# Substitutions in a minibinder against a NusG family protein

The target is a transcription termination/antitermination NusG family protein from Eubacteriales.

Target sequence: MKWYVLQVMTGMEDQIRKQLAHKGIHASVPHEMRVLRSGGKWLQREYILIPSYVFVQIDYTAALFYVLKETSGIIKLLGNGGQPSPLSPNEEDWIITWENPLEPSTVRFVEMGGYQVISGPLTGQNIKILKIDRHRRRAKVEISILGKPKITYLSLEVLKEF

Starting binder sequence: MEIDELLEHIKRQIKHFKENPGDPNFYENFKNLKDDIFEVLGGDDAAEIEKLLKEVEKVEDSDDDWEDDWYEAYKKALKKVLKLLKKAEKR

Computed backbone of the complex, before any changes:
Amino acid sequence: MKWYVLQVMTGMEDQIRKQLAHKGIHASVPHEMRVLRSGGKWLQREYILIPSYVFVQIDYTAALFYVLKETSGIIKLLGNGGQPSPLSPNEEDWIITWENPLEPSTVRFVEMGGYQVISGPLTGQNIKILKIDRHRRRAKVEISILGKPKITYLSLEVLKEF
Amino acid sequence: MEIDELLEHIKRQIKHFKENPGDPNFYENFKNLKDDIFEVLGGDDAAEIEKLLKEVEKVEDSDDDWEDDWYEAYKKALKKVLKLLKKAEKR
């Protein structure tokens, strides 16, 4: 079995994952848990990290393609050269890690504008940190999907010094 | 992607943008559709959209007070793409 990428209509990612699971097809939609303030209360909400993409772990066959196309909102299986392509082993490492909702990474800011990643998803081997935004408490990161760089943003928690 | 699918995709992005203001991952999703948009739109329309996208990227990369400016730039780009795609569908 290998991981493949479905392009889906925006907003249907979780619905499609659930429909595929009902058909016995393992699928993942990477999320991050975020804390937001609403009406004077703190709420936790899941945010999709890579909108319009659903990752499926399958033994690809033409017959399985028809099953996938029966699910409303699936646009296509992504690939190179007009055929569906599986993720590489390096790409599988991050998708497996991101199957469970991510929590914000903990960072510590140091003198001279530097930072240290203490814990969390930003320690991952197969992601590249492009920019840390202290004010907005997020990191611009690059991952690989089918050999192409893709950008997503991950949240930060700032470690208070003791 | 067919123009009808692309139109629905853009409409859904506008809806989700309203529900998740300031979430940059939805802007990255829009940029992933760029090739599909330019396959349907060409010439001056594509150039206009590229200019709007560059404005969004310029604001995003600034360290200044860009959050409101980013929101307005991205909303402007989405609305313009939707308008141009609807025009192209009628042709």

All structures and binding changes described here are computed predictions, not measurements.

## p.Glu60Asp and p.Asp63Asn

The binder is changed by p.Glu60Asp and p.Asp63Asn, with no net effect on predicted binding. The shorter Asp60 loses a hydrogen bond to target Tyr153, and neutral Asn63 gives up a salt bridge to target Lys131. New contacts, including a salt bridge from binder Asp36 to target Lys76, may compensate. The starting binder remains the parent sequence, on which the next candidate is built.

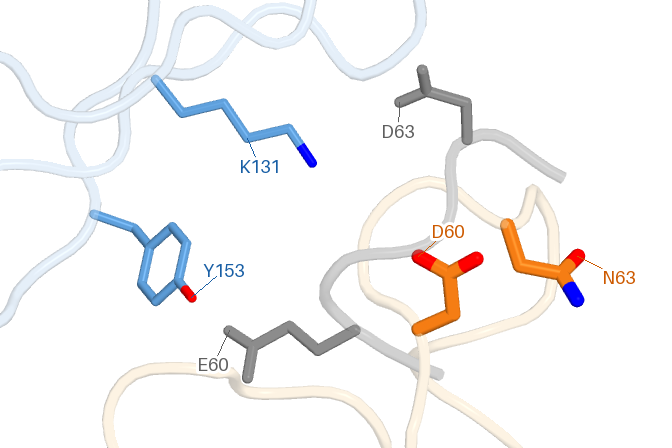
Substitutions p.Glu60Asp and p.Asp63Asn near target Lys131 and Tyr153, with old side chains gray, new ones orange and target residues blue. These views use one predicted model apiece and draw its polar contacts as dashes; the discussion ignores those that don't recur across predictions.

## p.Glu8Gln and p.Asp63Glu

Following p.Glu8Gln and p.Asp63Glu, this candidate is expected to bind about as tightly as the parent sequence. Gln8 rests against target Met9 as glutamate does, so that contact seems not to need a charge. Position 63 again loses its salt bridge to target Lys131, which suggests the pairing is dispensable. Neither substitution is kept.

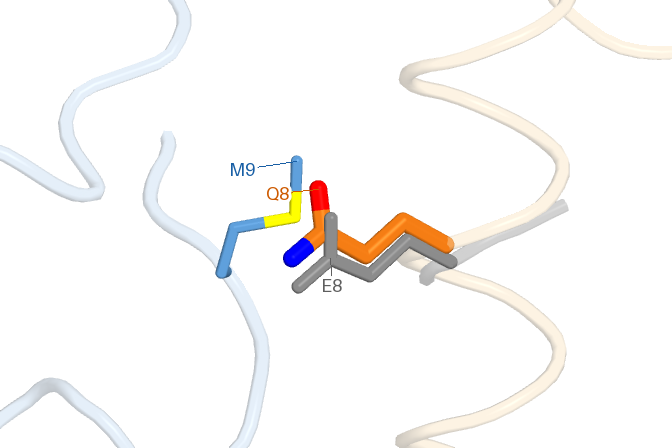
Substitution p.Glu8Gln beside target Met9.

## p.Pro24Glu and p.Trp66Asp

In the presence of p.Pro24Glu and p.Trp66Asp, modelled binding appears unaffected. Glu24, in helix 2, forms a salt bridge with target Arg138 and still meets target Tyr153. However, Asp66 gives up tryptophan's packing against target Arg136, and binder His16 leaves target Thr10 and Gly11. Gains and losses may cancel, and the parent sequence stands.

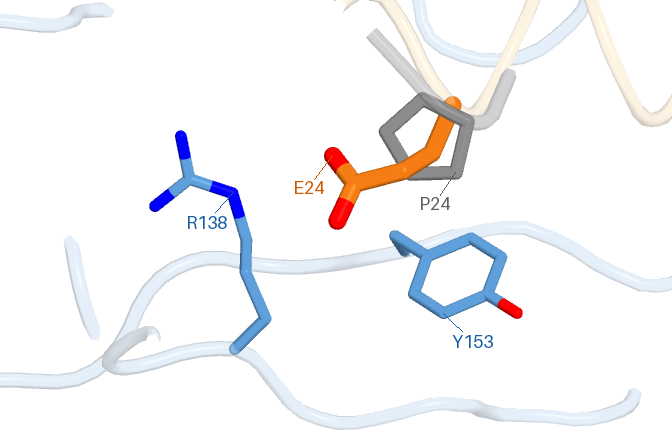
Substitution p.Pro24Glu with target Arg138 and Tyr153.

## p.Arg12Val and p.Glu60His

The binder takes p.Arg12Val and p.Glu60His, and what follows is a large predicted impairment. In the parent sequence, Arg12 of helix 1 lies against target Thr10 and Met12, while Glu60 hydrogen-bonds to target Tyr153. Valine lacks arginine's reach and histidine lacks glutamate's negative charge. Either could matter, but the candidate cannot be placed reliably on the target, and it is dropped.

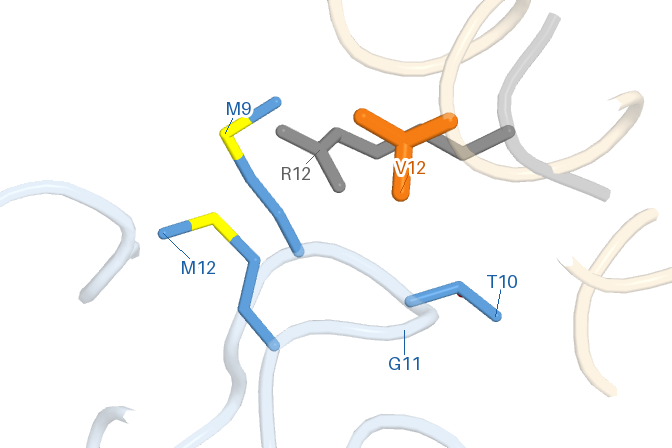
Substitution p.Arg12Val beside target Met9, Thr10, Gly11 and Met12.

## p.Glu28Lys and p.Asp36Asn

After p.Glu28Lys and p.Asp36Asn, the binder is predicted to bind far less tightly. In the parent sequence, Glu28 contacts target Ile151 and Asp36 grazes target Gln7. The candidate yields no trustworthy complex, but removing two acids and adding a lysine plausibly makes helix 2 a poor match for a surface rich in lysine and arginine. Both substitutions are discarded.

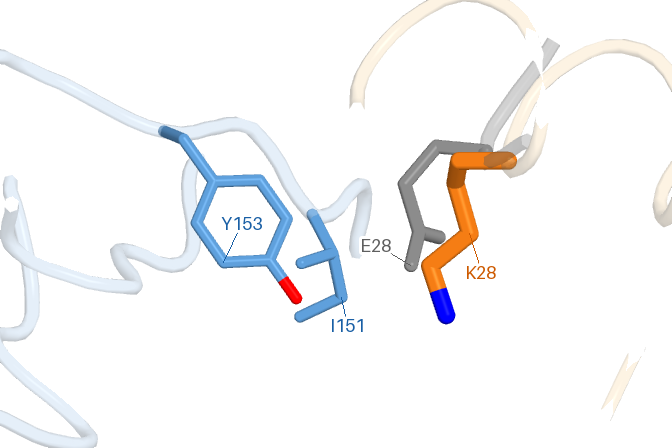
Substitution p.Glu28Lys with target Ile151 and Tyr153.

## p.His16Leu and p.Trp66Ser

With p.His16Leu and p.Trp66Ser, predicted binding appears enhanced. Leu16 in helix 1 keeps contact with target Thr10 but not Gly11, and the small Ser66 only brushes target Arg136. Binder Asp61 gains a salt bridge to target Lys140. Leucine may suit the threonine's methyl group, though the two substitutions' effects cannot be separated. This candidate becomes the parent sequence.

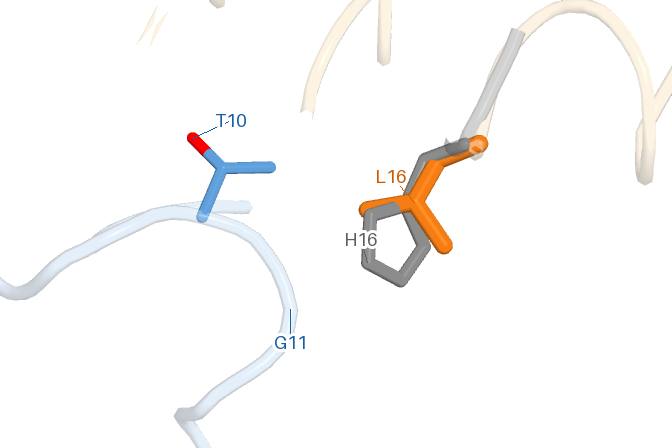
Substitution p.His16Leu beside target Thr10 and Gly11.

## p.Gln13Ile and p.Asn29Ala

The binder is changed by p.Gln13Ile and p.Asn29Ala, and the computed result is a large enhancement. Ile13 packs against target Thr10, which glutamine hardly reaches. Ala29 surrenders hydrogen bonds to target Thr10 and Ser52 but stays against Pro51. Elsewhere, binder Phe26 reaches target Ile48, and binder Glu60 pairs with target Lys140.

Buried polar groups must repay the cost of shedding water, so a snug nonpolar patch may serve better here than the lost hydrogen bonds. Both substitutions are carried forward.

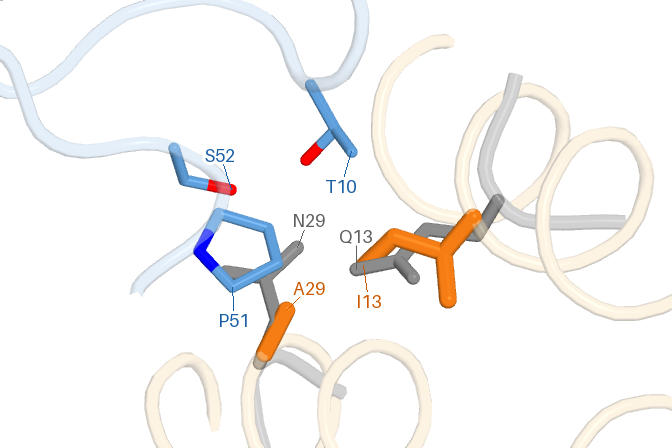
Substitutions p.Asn29Ala and p.Gln13Ile with target Thr10, Pro51 and Ser52.

## p.Glu28Met and p.Leu33Val

Following p.Glu28Met and p.Leu33Val, this candidate is expected to bind less tightly. Met28 holds target Ile151 but loses Tyr153, while Val33, like leucine, only skims target Gln7. Binder Phe26 also comes away from target Thr10 and Ile48. The lost charge or a shift in helix 2, where valine is a poorer helix former, could be responsible. The parent sequence is retained.

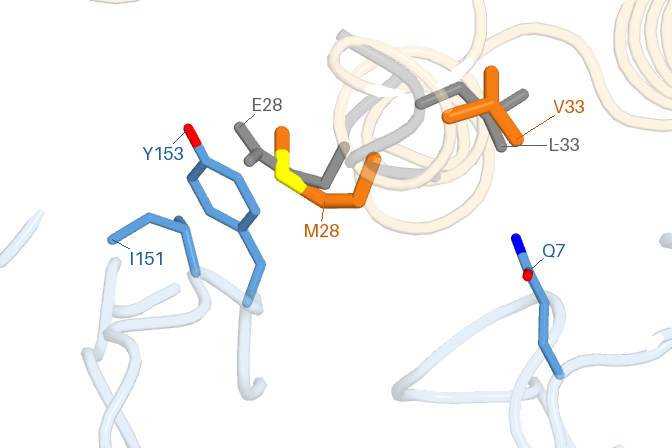
Substitutions p.Glu28Met and p.Leu33Val with target Gln7, Ile151 and Tyr153.

## p.Pro24Ser and p.Glu60Pro

In the presence of p.Pro24Ser and p.Glu60Pro, modelled binding appears greatly diminished. Ser24 keeps target Tyr153 but loses Arg138. Pro60 forfeits glutamate's hydrogen bonds to target Lys131 and Tyr153 and its salt bridge to Lys140. Proline has no backbone amide hydrogen and may also distort helix 3. Neither substitution is kept.

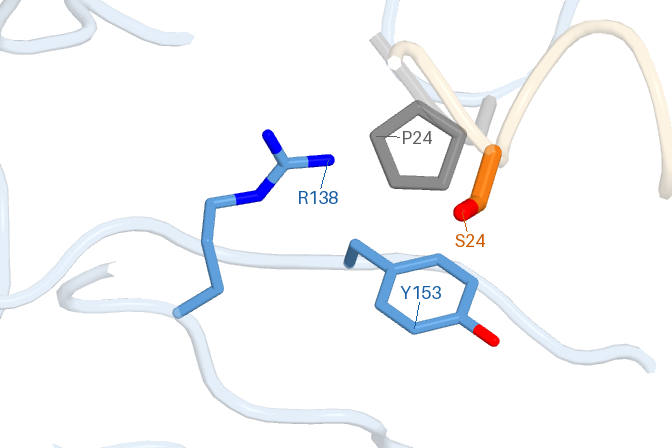
Substitution p.Pro24Ser with target Arg138 and Tyr153.

## p.Asn25Asp and p.Phe26Asp

The binder receives p.Asn25Asp and p.Phe26Asp, and a severe impairment is predicted. In the parent sequence, Asn25 hydrogen-bonds to target Thr152 and the backbone of Leu49 and Tyr153, while Phe26 covers target Thr10, Ile48 and Pro51. The candidate has no dependable placement. Burying two carboxylates while losing an amide donor and an aromatic ring is probably costly, even on a basic target. The pair is dropped.

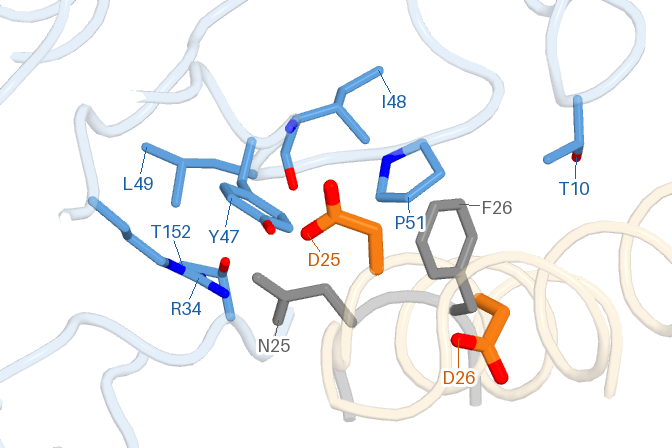
Substitutions p.Asn25Asp and p.Phe26Asp, overlaid on the parent sequence's pose, with target residues including Thr10, Ile48, Leu49, Pro51 and Thr152.

## p.Glu5Tyr and p.Glu28Tyr

After p.Glu5Tyr and p.Glu28Tyr, the binder is predicted to bind less tightly. Glu5 lies against target Met9 and Ile75, whereas Tyr5 makes only glancing contact with Met9. Tyr28 preserves contact with target Ile151 and Tyr153. The cost may therefore lie in weaker helix 1 packing or the removal of two negative charges. The parent sequence stands.

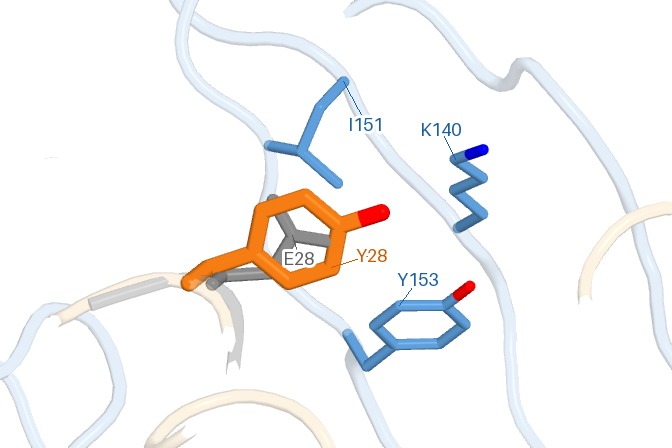
Substitution p.Glu28Tyr with target Lys140, Ile151 and Tyr153.

## p.Glu28Arg and p.Asp36Ser

With p.Glu28Arg and p.Asp36Ser, computed binding appears sharply diminished. Arg28 loses target Tyr153 and brings a positive charge close to target Lys140. Ser36 drops faint contacts with target Gln7 and Lys76, and binder Phe26 leaves target Thr10 and Ile48. Repulsion would also fit the earlier Lys28 candidate, although both remove Asp36 too. The candidate is set aside.

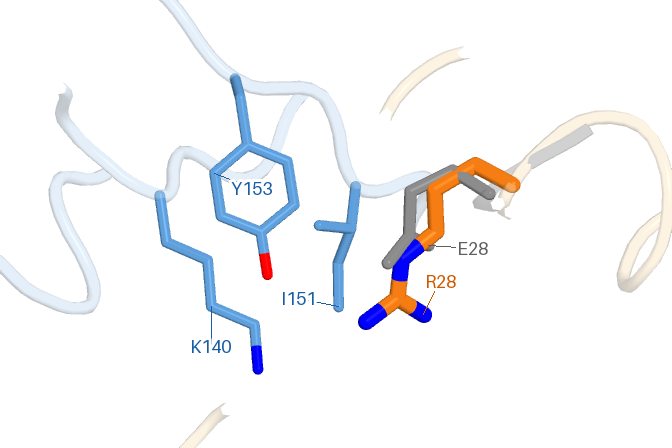
Substitution p.Glu28Arg with target Lys140, Ile151 and Tyr153.

## p.Met1Arg and p.Pro24Leu

The binder is changed by p.Met1Arg and p.Pro24Leu, and no net effect is predicted. Arg1 loses methionine's contact with target Ile75, while Leu24 meets target Arg138 and Tyr153 as proline does. The terminal contact seems to matter little, and position 24 appears to have room for a larger side chain. The parent sequence is unchanged.

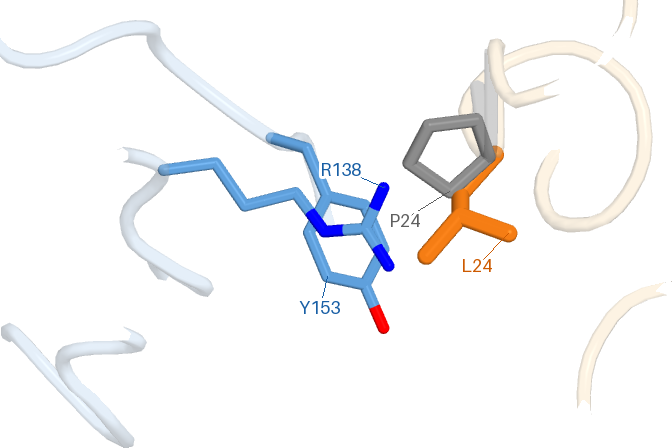
Substitution p.Pro24Leu with target Arg138 and Tyr153.

## p.Pro24Glu and p.Gly43Lys

Following p.Pro24Glu and p.Gly43Lys, this candidate is expected to bind more tightly. Glu24 forms salt bridges with both target Arg136 and Arg138 while staying against Tyr153, and binder Asp23 also pairs with target Arg138. Position 43 has no lasting target contact before or after, though replacing glycine may steady helix 3.

The earlier Glu24 candidate reaches only Arg138 and shows no predicted gain, so the second arginine, the different background or Lys43 may make the difference. Both substitutions enter the parent sequence.

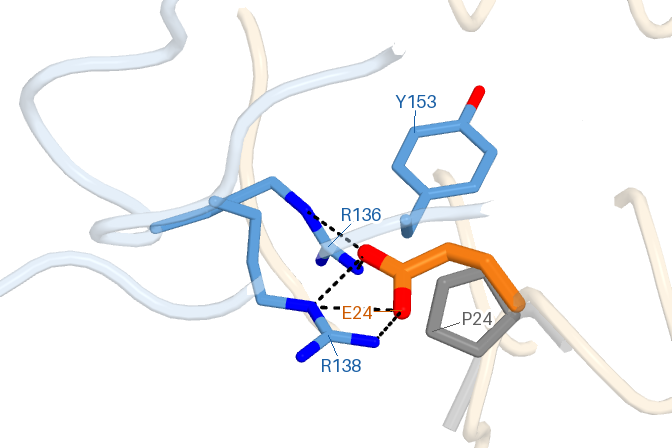
Substitution p.Pro24Glu with target Arg136, Arg138 and Tyr153.

## p.Leu16Met and p.Tyr74Phe

In the presence of p.Leu16Met and p.Tyr74Phe, predicted binding appears diminished. Met16 touches target Gly11 as well as Thr10, while Phe74 in helix 4 loses a marginal contact with target Tyr153. Binder Arg12 loses its hydrogen bond to the target Thr10 backbone, and binder Trp70 leaves target Arg136. Other contacts form, so the interface offers no clear explanation. Neither substitution is kept.

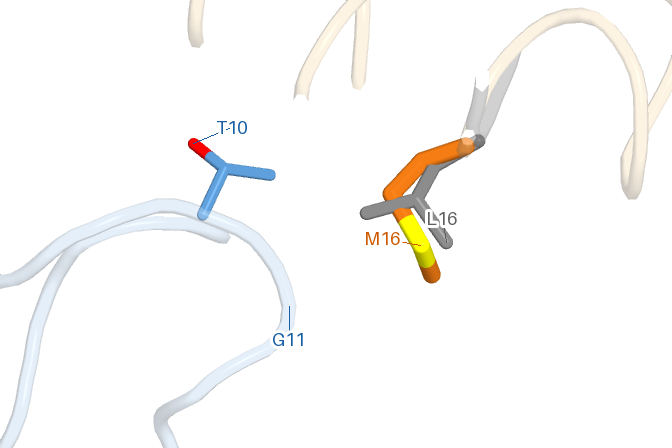
Substitution p.Leu16Met beside target Thr10 and Gly11.

## p.Glu5Lys and p.Tyr74Phe

The binder takes p.Glu5Lys and p.Tyr74Phe, and what follows is a large computed impairment. Lys5 contacts target Met9 instead of Ile75. As before, Phe74 loses target Tyr153 and binder Trp70 loses target Arg136. Since the previous candidate shares p.Tyr74Phe, the steeper fall suggests that reversing the charge at position 5 is unfavorable. The parent sequence is retained.

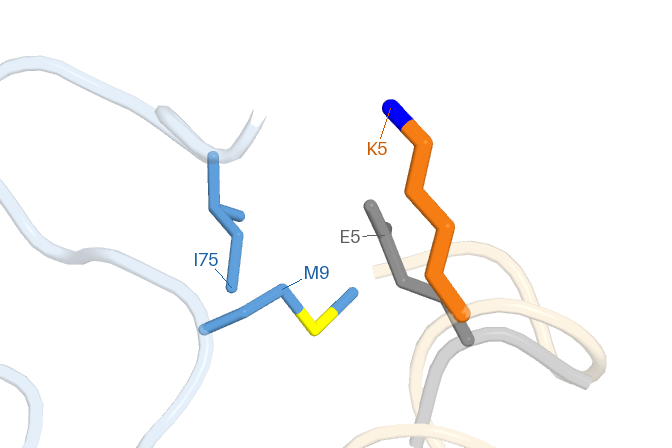
Substitution p.Glu5Lys with target Met9 and Ile75.

## The resulting binder

The best design carries p.Gln13Ile, p.His16Leu, p.Pro24Glu, p.Asn29Ala, p.Gly43Lys and p.Trp66Ser. Its interface is modelled with confidence, and its predicted binding is far better than that of the starting binder.

Final sequence: MEIDELLEHIKRIIKLFKENPGDENFYEAFKNLKDDIFEVLGKDDAAEIEKLLKEVEKVEDSDDDSEDDWYEAYKKALKKVLKLLKKAEKR

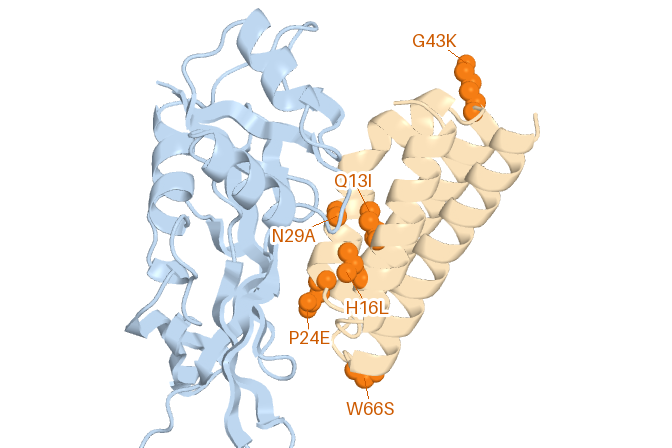
The whole final complex, with the target pale blue, the binder pale orange and side chains that differ from the start as orange spheres.

## What the predictions favor

The predictions favor a nonpolar center around target Thr10, Ile48 and Pro51, supplied by binder Ile13, Leu16, Phe26 and a small Ala29. Polar anchors flank it: binder His9 hydrogen-bonds to target Thr10 and Ser52, and binder Asn25 to target Thr152 and the Tyr153 backbone.

Around that center, they favor acids. Binder Asp23 and Glu24 between them engage target Arg34, Arg136 and Arg138, binder Glu60 pairs with target Lys140, and binder Glu28 lies across target Ile151 and Tyr153. Binder positions 1, 8, 63 and 66 appear more forgiving.

The predictions argue against positive charge at binder positions 5 and 28, aspartates at 25 and 26, and histidine or proline at 60. Every candidate that replaces binder Glu5, Arg12, Glu28 or Tyr74 also fares worse. Because the substitutions all come in pairs, each single-position preference remains an inference.